User: The target is RNA polymerase subunit sigma-24 from an unclassified Pedobacter.

Target sequence: MYPSASSNIREILTKVAQGDERAFTLLFNQFYSLLERRMLYFTKSEQLAQEIALDVFLNVWINRRVLQDITCFKSYLLIVSRNHAFNCLKKHKREDNRRKQWMENTVLFLPEQPEDTFDYYSWIDAAVESLPPQQKKIYVLSRSDKMKQAQIAKELDIALETVKKHMVLALRNIKSRLRDFAV

Starting minibinder: MKLTKTAKQALQMQAFFAKEVRGLPEDDPRYIEGKETYQDFAEVLRNENPKIDPAFPEELFEILRA

Modelled complex:
């Protein structure tokens, strides 16, 4: 069962792309609960979550030919569902102020104009490199070398309260700089 | 290096769920579900760039939810 389920997903996707409805039922049964759960957490509405999950699977069927080119169906499904959920939430702006505010506060704005590239792999590295030297040293020891703060204090021959203060400042500075990159 | 549309969308969802779990205890069902959803989108990002440092999603989670 499970070893053939692993090879089954690629075979299932190929069959669905060719119009095989039984293969689509297998795909639906395999992923529907995950999708509904993610959409429930995202929308906080059982009714919306179910409607979005069903609409996404309808879209998967309608656009089934692209499935033969998909390397990871779970990733594809999550992105399609995210896009559909945002469109649904935009369409139903009558949600309470809390949901609208939550959506606005957590949306990472991407420039709507053609956009210059930035290296998001160096995002945190750039923020860490911009830290004052002592903050950077303490942050690197804590996060990359996994040292406890008391150990860092002993290693650097400084008070534990100084390590704690610098760590708080470092995290605040990193977070502020990441926000400036529209994250 | 240019971020793909998919990678930007994954990062947006990671930020959304990391912020959603701020202040929640780690045994709260909402924390658990939010972190799992964060990790699902972190996997989307990694699939877009297989060379990503395995530690990056955990580090970003801690920064964003702080």

All structures and binding effects here are computed, not measured.

The first step gives the binder arginine in place of Glu36, leucine in place of Phe41 and leucine in place of Ala66. Glu36 pairs with target Arg37, Phe41 rests on target Leu78, Ile79 and Arg82, and Ala66's backbone hydrogen-bonds to target Lys175. What happens to binding?

Expert: It likely drops sharply, and no reliable complex emerges. Arginine may repel target Arg37, though the three effects cannot be separated. The starting design remains the template.

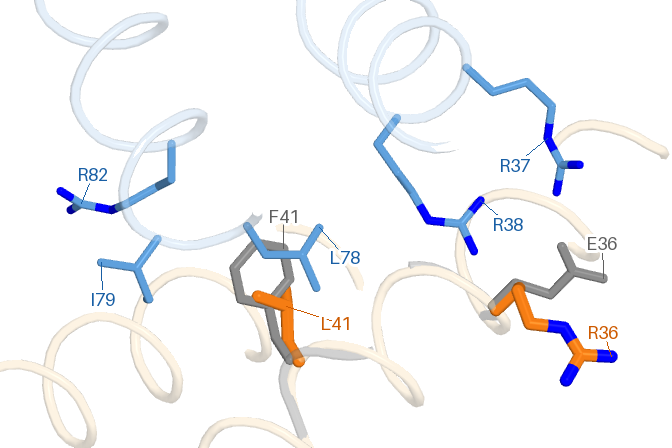
Leucine in place of Phe41 and arginine in place of Glu36, overlaid on the earlier pose near target Arg37 and Leu78, with old side chains gray, new ones orange and target residues blue. Throughout, dashed lines are the polar contacts of just the one model drawn; the text follows the consensus of the predictions, so the two can differ.

User: Try glycine in place of Glu20 and serine in place of Glu36, which form salt bridges with target Lys44 and Arg37, respectively. Is this tighter or looser than the template?

Expert: Much looser, by prediction, with no dependable placement. Removing two charge pairs probably hurts, and glycine may weaken the first helix.

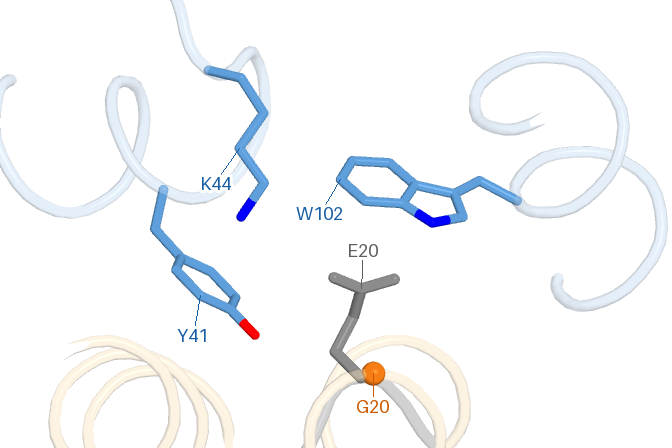
Glycine in place of Glu20, near target Tyr41, Lys44 and Trp102.

User: Comment on arginine in place of Glu59 and aspartate in place of Glu62. Glu59 contacts target Ile124 and Tyr139; Glu62 has no steady partner.

Expert: The pair favours predicted binding and enters the template. Arg59 forms a salt bridge with target Asp125, and Asp62 with target Arg143. Matching these charges plausibly helps, though neither mutation is tested alone.

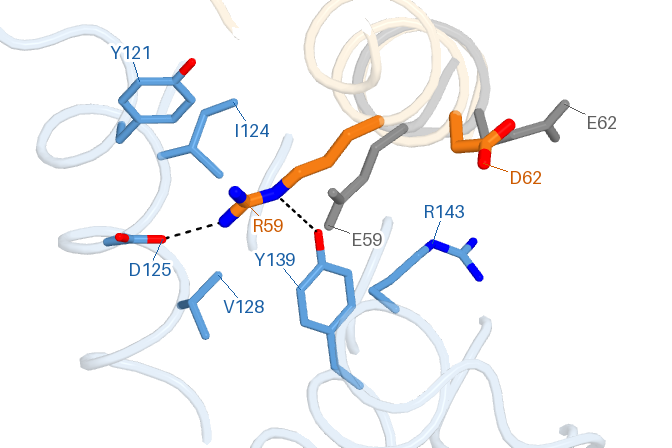
Arginine in place of Glu59 and aspartate in place of Glu62, near target Asp125 and Arg143.

User: What happens with asparagine in place of Phe16 and asparagine in place of Leu64? Phe16 lies against a broad target patch including Phe42, Trp102 and Thr106; Leu64 grazes target Leu108 and Lys175.

Expert: Binding likely goes down, so the template stands. Asn16 reaches only target Trp102 and Asn105, and Asn64 has no lasting contact. Lost hydrophobic surface at either position could be responsible.

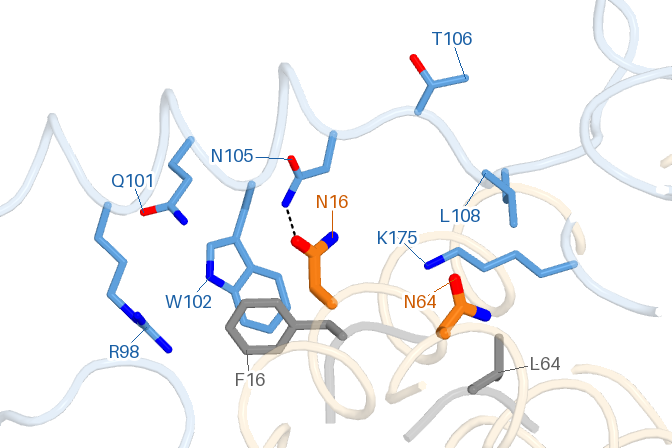
Asparagine in place of both Phe16 and Leu64, near target Trp102, Asn105 and Leu108.

User: Next come isoleucine in place of Met1, valine in place of Ala7, leucine in place of Ala10 and glutamine in place of Glu20. Met1 lies along target Thr117, Phe118, Tyr120 and Tyr121, the alanines brush target Tyr120 and Ile79, and Glu20 pairs with target Lys44 and Arg98. Tighter or looser?

Expert: Far looser in the prediction, without a credible pose. Larger side chains may crowd the alanine sites, and glutamine lacks the charge for salt bridges.

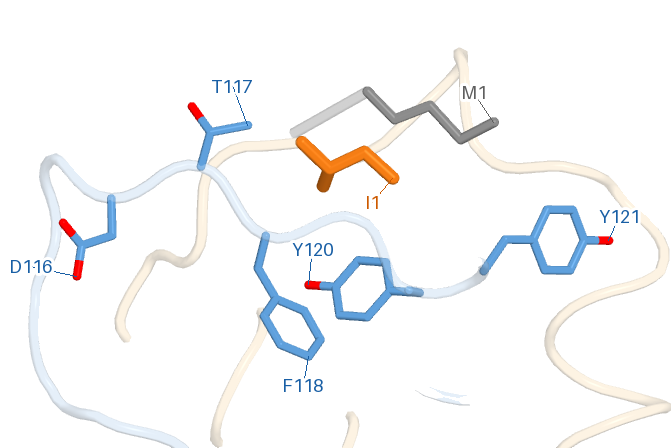
Isoleucine in place of Met1, near target Phe118, Tyr120 and Tyr121.

User: Does asparagine in place of Phe16, with glutamate in place of Arg30, favour binding? Phe16 covers the target's Trp102 patch, and Arg30's backbone hydrogen-bonds to target Tyr41.

Expert: Predicted binding is about unchanged, and the template stays. Asn16 hydrogen-bonds to target Trp102's backbone, while Glu30 pairs with target Lys44. That bridge may offset the missing ring, or the ring may matter little.

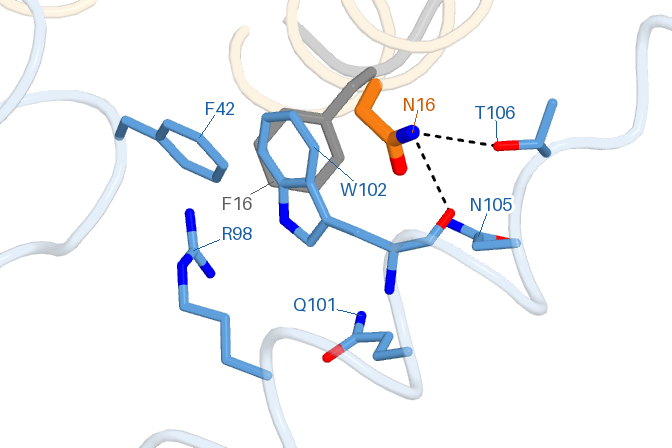
Asparagine in place of Phe16, near target Phe42, Trp102 and Asn105.

User: What happens with isoleucine in place of Thr6 and glutamate in place of Lys51? Thr6 sits against target Ile79; Lys51 skims target Tyr121.

Expert: Binding likely weakens, and the pair is dropped. Ile6 still meets target Ile79, Glu51 has no steady partner, and binder Met1 leaves target Tyr120 and Tyr121. These contacts do not show which mutation is responsible.

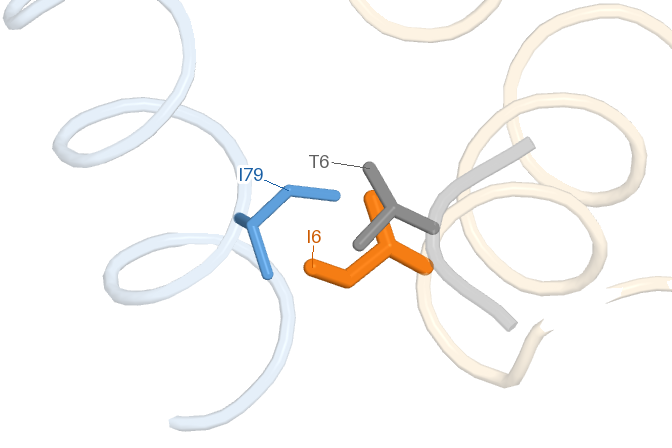
Isoleucine in place of Thr6, beside target Ile79.

User: Take methionine in place of Gln9, isoleucine in place of Ala10, phenylalanine in place of Ala15 and histidine in place of Asn49. Gln9 and Asn49 hydrogen-bond to target Asn83 and Tyr120; the alanines meet target Ile79 and Leu108. Tighter or looser?

Expert: Much looser, as modelled, with no trustworthy arrangement. Added bulk on the first helix and disrupted hydrogen bonds are both possible causes.

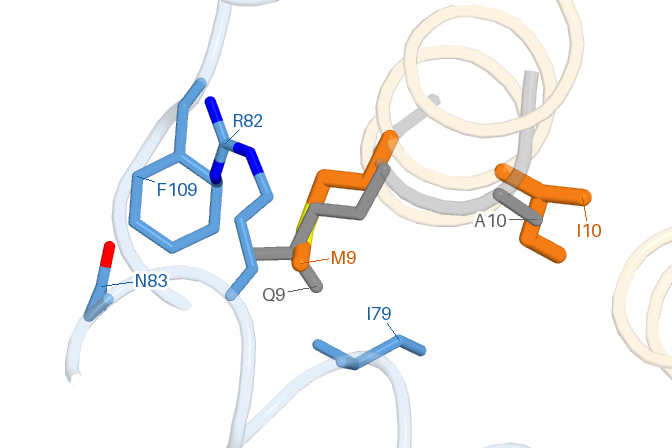
Methionine in place of Gln9 and isoleucine in place of Ala10, near target Ile79, Arg82 and Asn83.

User: Comment on asparagine in place of Phe16, aspartate in place of Pro25 and glutamate in place of Arg30. Phe16 and Arg30 contact the target around Trp102 and Tyr41; Pro25 has no regular partner.

Expert: They neither favour nor disfavour predicted binding, so the template holds. Asn16 hydrogen-bonds to target Trp102 and Asn105, and Glu30 again finds target Lys44. Asp25 makes no steady contact, which probably explains why adding it changes little.

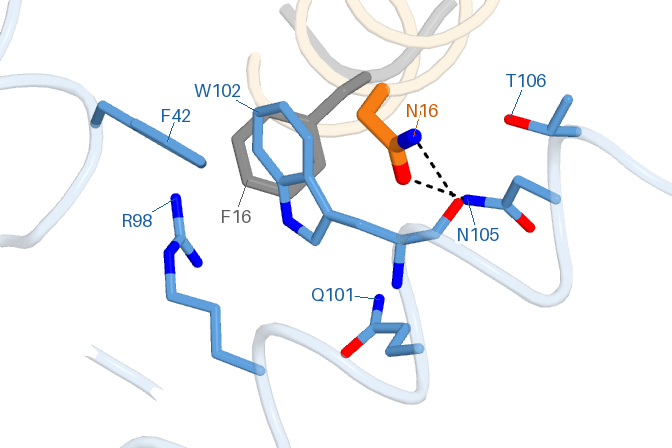
Asparagine in place of Phe16, near target Trp102, Asn105 and Thr106.

User: What happens with phenylalanine in place of Glu33 and glutamate in place of Thr37? Glu33 bridges target Arg37 and Arg38 and touches target Tyr41; Thr37 leans on target Arg38.

Expert: Binding likely falls steeply, leaving the pose uncertain. Phenylalanine cannot keep those salt bridges, and an acid at 37 apparently does not compensate.

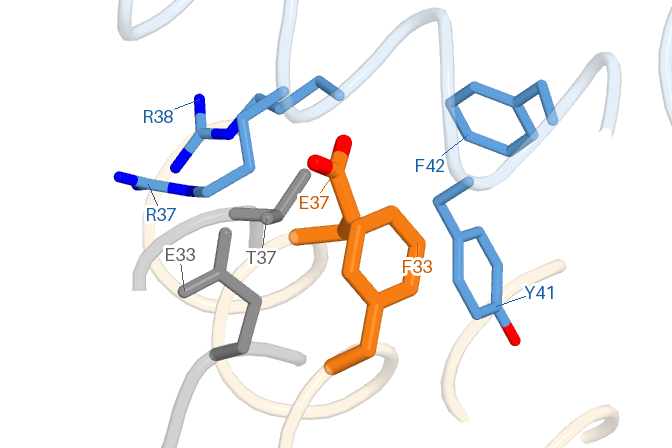
Phenylalanine in place of Glu33 and glutamate in place of Thr37, near target Arg37, Arg38 and Tyr41.

User: Now isoleucine in place of Lys19, valine in place of Glu20 and tryptophan in place of Phe41. Lys19 hydrogen-bonds to target Asn105, Glu20 pairs with target Lys44 and Arg98, and Phe41 meets target Leu78. Tighter or looser?

Expert: Predicted to be far looser, with no convincing complex. Every variant lacking Glu20 so far fares this way, suggesting its charge matters, though tryptophan could also be too bulky.

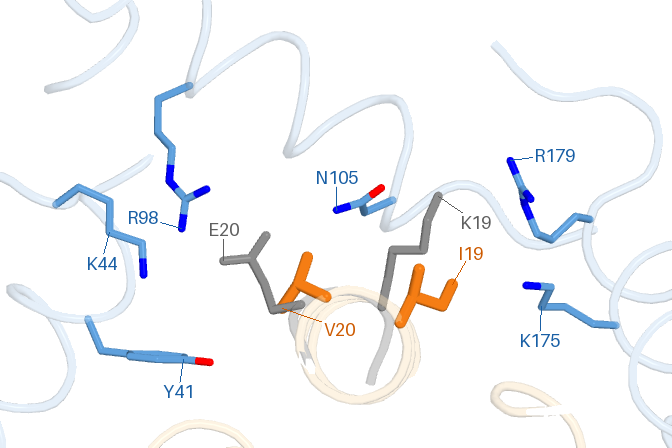
Isoleucine in place of Lys19 and valine in place of Glu20, overlaid on the earlier pose near target Lys44, Arg98 and Asn105.

User: Comment on asparagine in place of Arg22, arginine in place of Glu33, glutamate in place of Asp40 and phenylalanine in place of Glu43. Arg22 sits near target Lys175, Glu33 and Asp40 pair with target Arg37, Arg38 and Lys74 between them, and Glu43 grazes target Ser75.

Expert: They strongly disfavour predicted binding, and no firm pose results. Placing Arg33 against two target arginines may outweigh any relief from removing the positive charge near target Lys175.

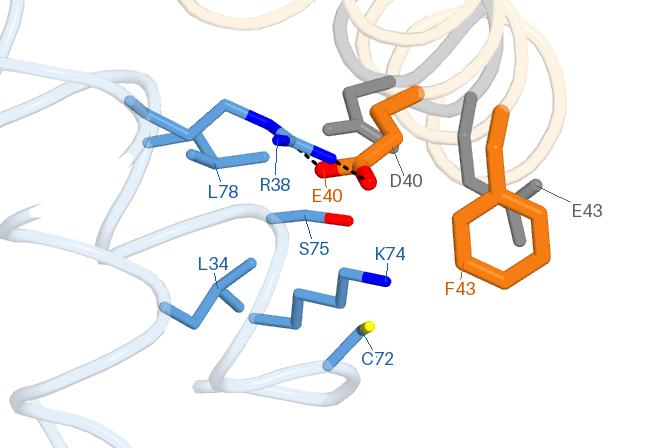
Glutamate in place of Asp40 and phenylalanine in place of Glu43, near target Arg38, Lys74 and Ser75.

User: What happens with isoleucine in place of Thr6, glutamate in place of Arg30, alanine in place of Thr37 and lysine in place of Arg65? The first three contact target Ile79, Tyr41 and Arg38, respectively; Arg65 has no steady partner.

Expert: Binding likely goes up, and all four join the template. Ile6 and Ala37 keep the same partners, Lys65 stays free, and Glu30 adds packing on target Tyr41 and a bridge to target Lys44. That charge match may help, but Glu30 and Ile6 both appeared earlier without a gain, so the credit stays with the combination.

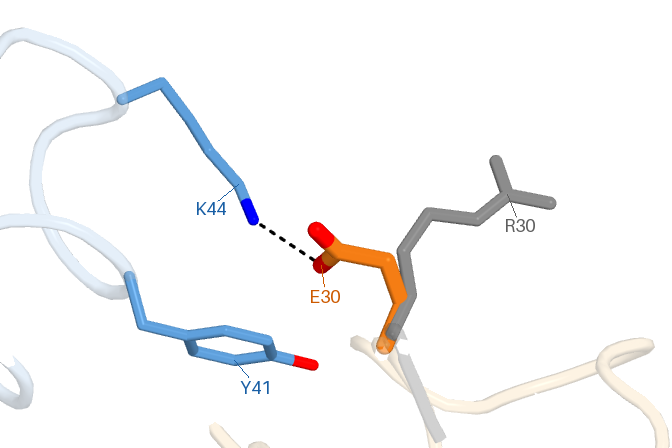
Glutamate in place of Arg30, near target Tyr41 and Lys44.

User: Try arginine in place of Ile6, asparagine in place of Ala7, leucine in place of Phe17 and arginine in place of Glu36. Ile6 rests on target Ile79 and Phe17 on target Tyr41 and Phe42; Ala7 brushes target Tyr120, and Glu36 target Arg37 and Arg38. Tighter or looser?

Expert: Far looser, by prediction, with no reliable docking. The new arginines face a hydrophobic residue and a positive patch, both probably poor matches, and leucine gives up aromatic packing.

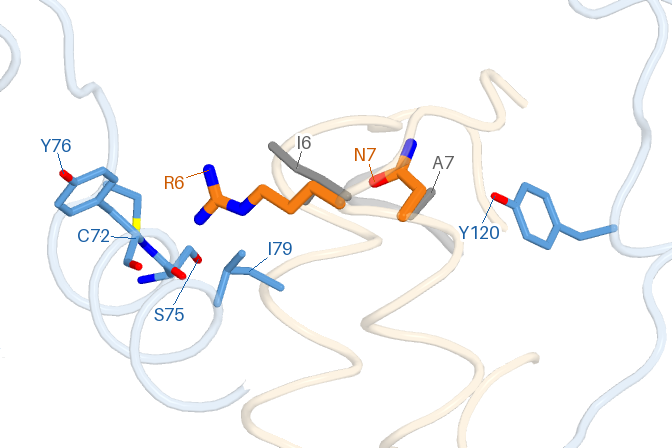
Arginine in place of Ile6 and asparagine in place of Ala7, overlaid on the earlier pose near target Ile79 and Tyr120.

User: Comment on asparagine in place of Phe16, asparagine in place of Lys19 and valine in place of Ala66. Phe16 covers target Phe42 and Trp102, Lys19 hydrogen-bonds to the backbone of target Asn105 and Val107, and Ala66 contacts target Leu171 and Lys175.

Expert: They favour predicted binding and become part of the template. Asn16 keeps target Trp102, which binder Phe17 and Glu20 now also touch. Asn19 has no steady contact, and Val66 additionally reaches target Arg172. Since Asn16 brought no gain in earlier combinations, the extra packing at 66 or the removal of Lys19's charge may contribute.

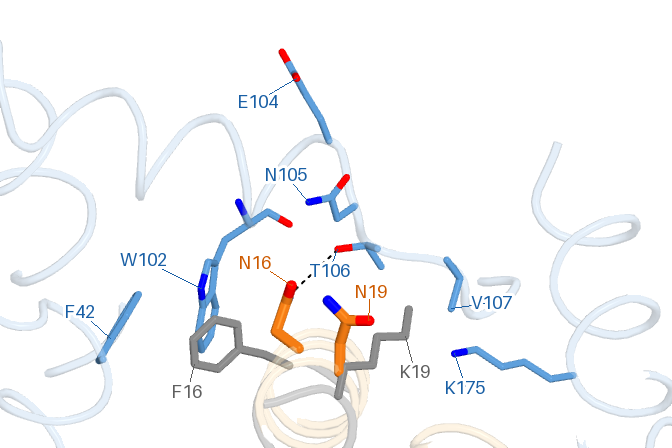
Asparagine in place of both Phe16 and Lys19, near target Trp102, Asn105 and Val107.

User: Which design is best overall, and what does this target want?

Expert: The best is this latest template, predicted to bind far better than the start, with a confidently modelled interface: MKLTKIAKQALQMQANFANEVRGLPEDDPEYIEGKEAYQDFAEVLRNENPKIDPAFPERLFDILKV

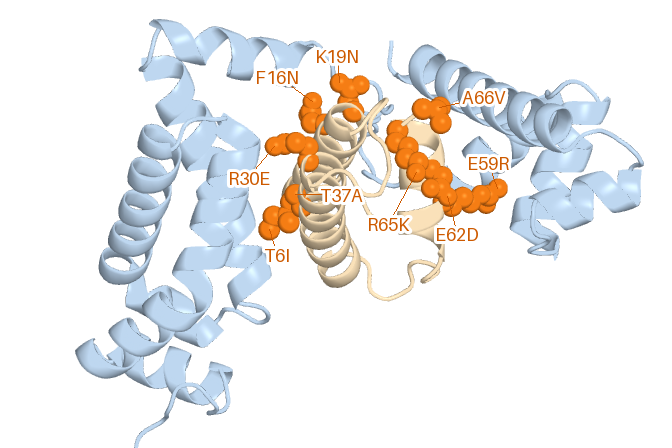
The final complex, with the target pale blue, the binder pale orange and side chains that differ from the start as orange spheres.

The predictions favour acids at binder positions 20, 30, 33, 36 and 40, facing target Arg98, Lys44, Arg37, Arg38 and Lys74. On the third helix, they favour binder Arg59 against target Asp125 and binder Asp62 against target Arg143.

Hydrophobic packing carries much of the rest: binder Leu3 and Leu11 on target Tyr120, binder Met13 and Phe17 on target Trp102, binder Phe41 and Val44 on target Leu78 and Ile79, and binder Phe56 and Ile63 on target Ile124. Position 16 tolerates asparagine, and position 66 valine.

The predictions argue against replacing binder Glu20, Glu33, Glu36 or Phe41, or enlarging binder Ala7 or Ala10. Each was changed only alongside other mutations, so these cautions are inferences.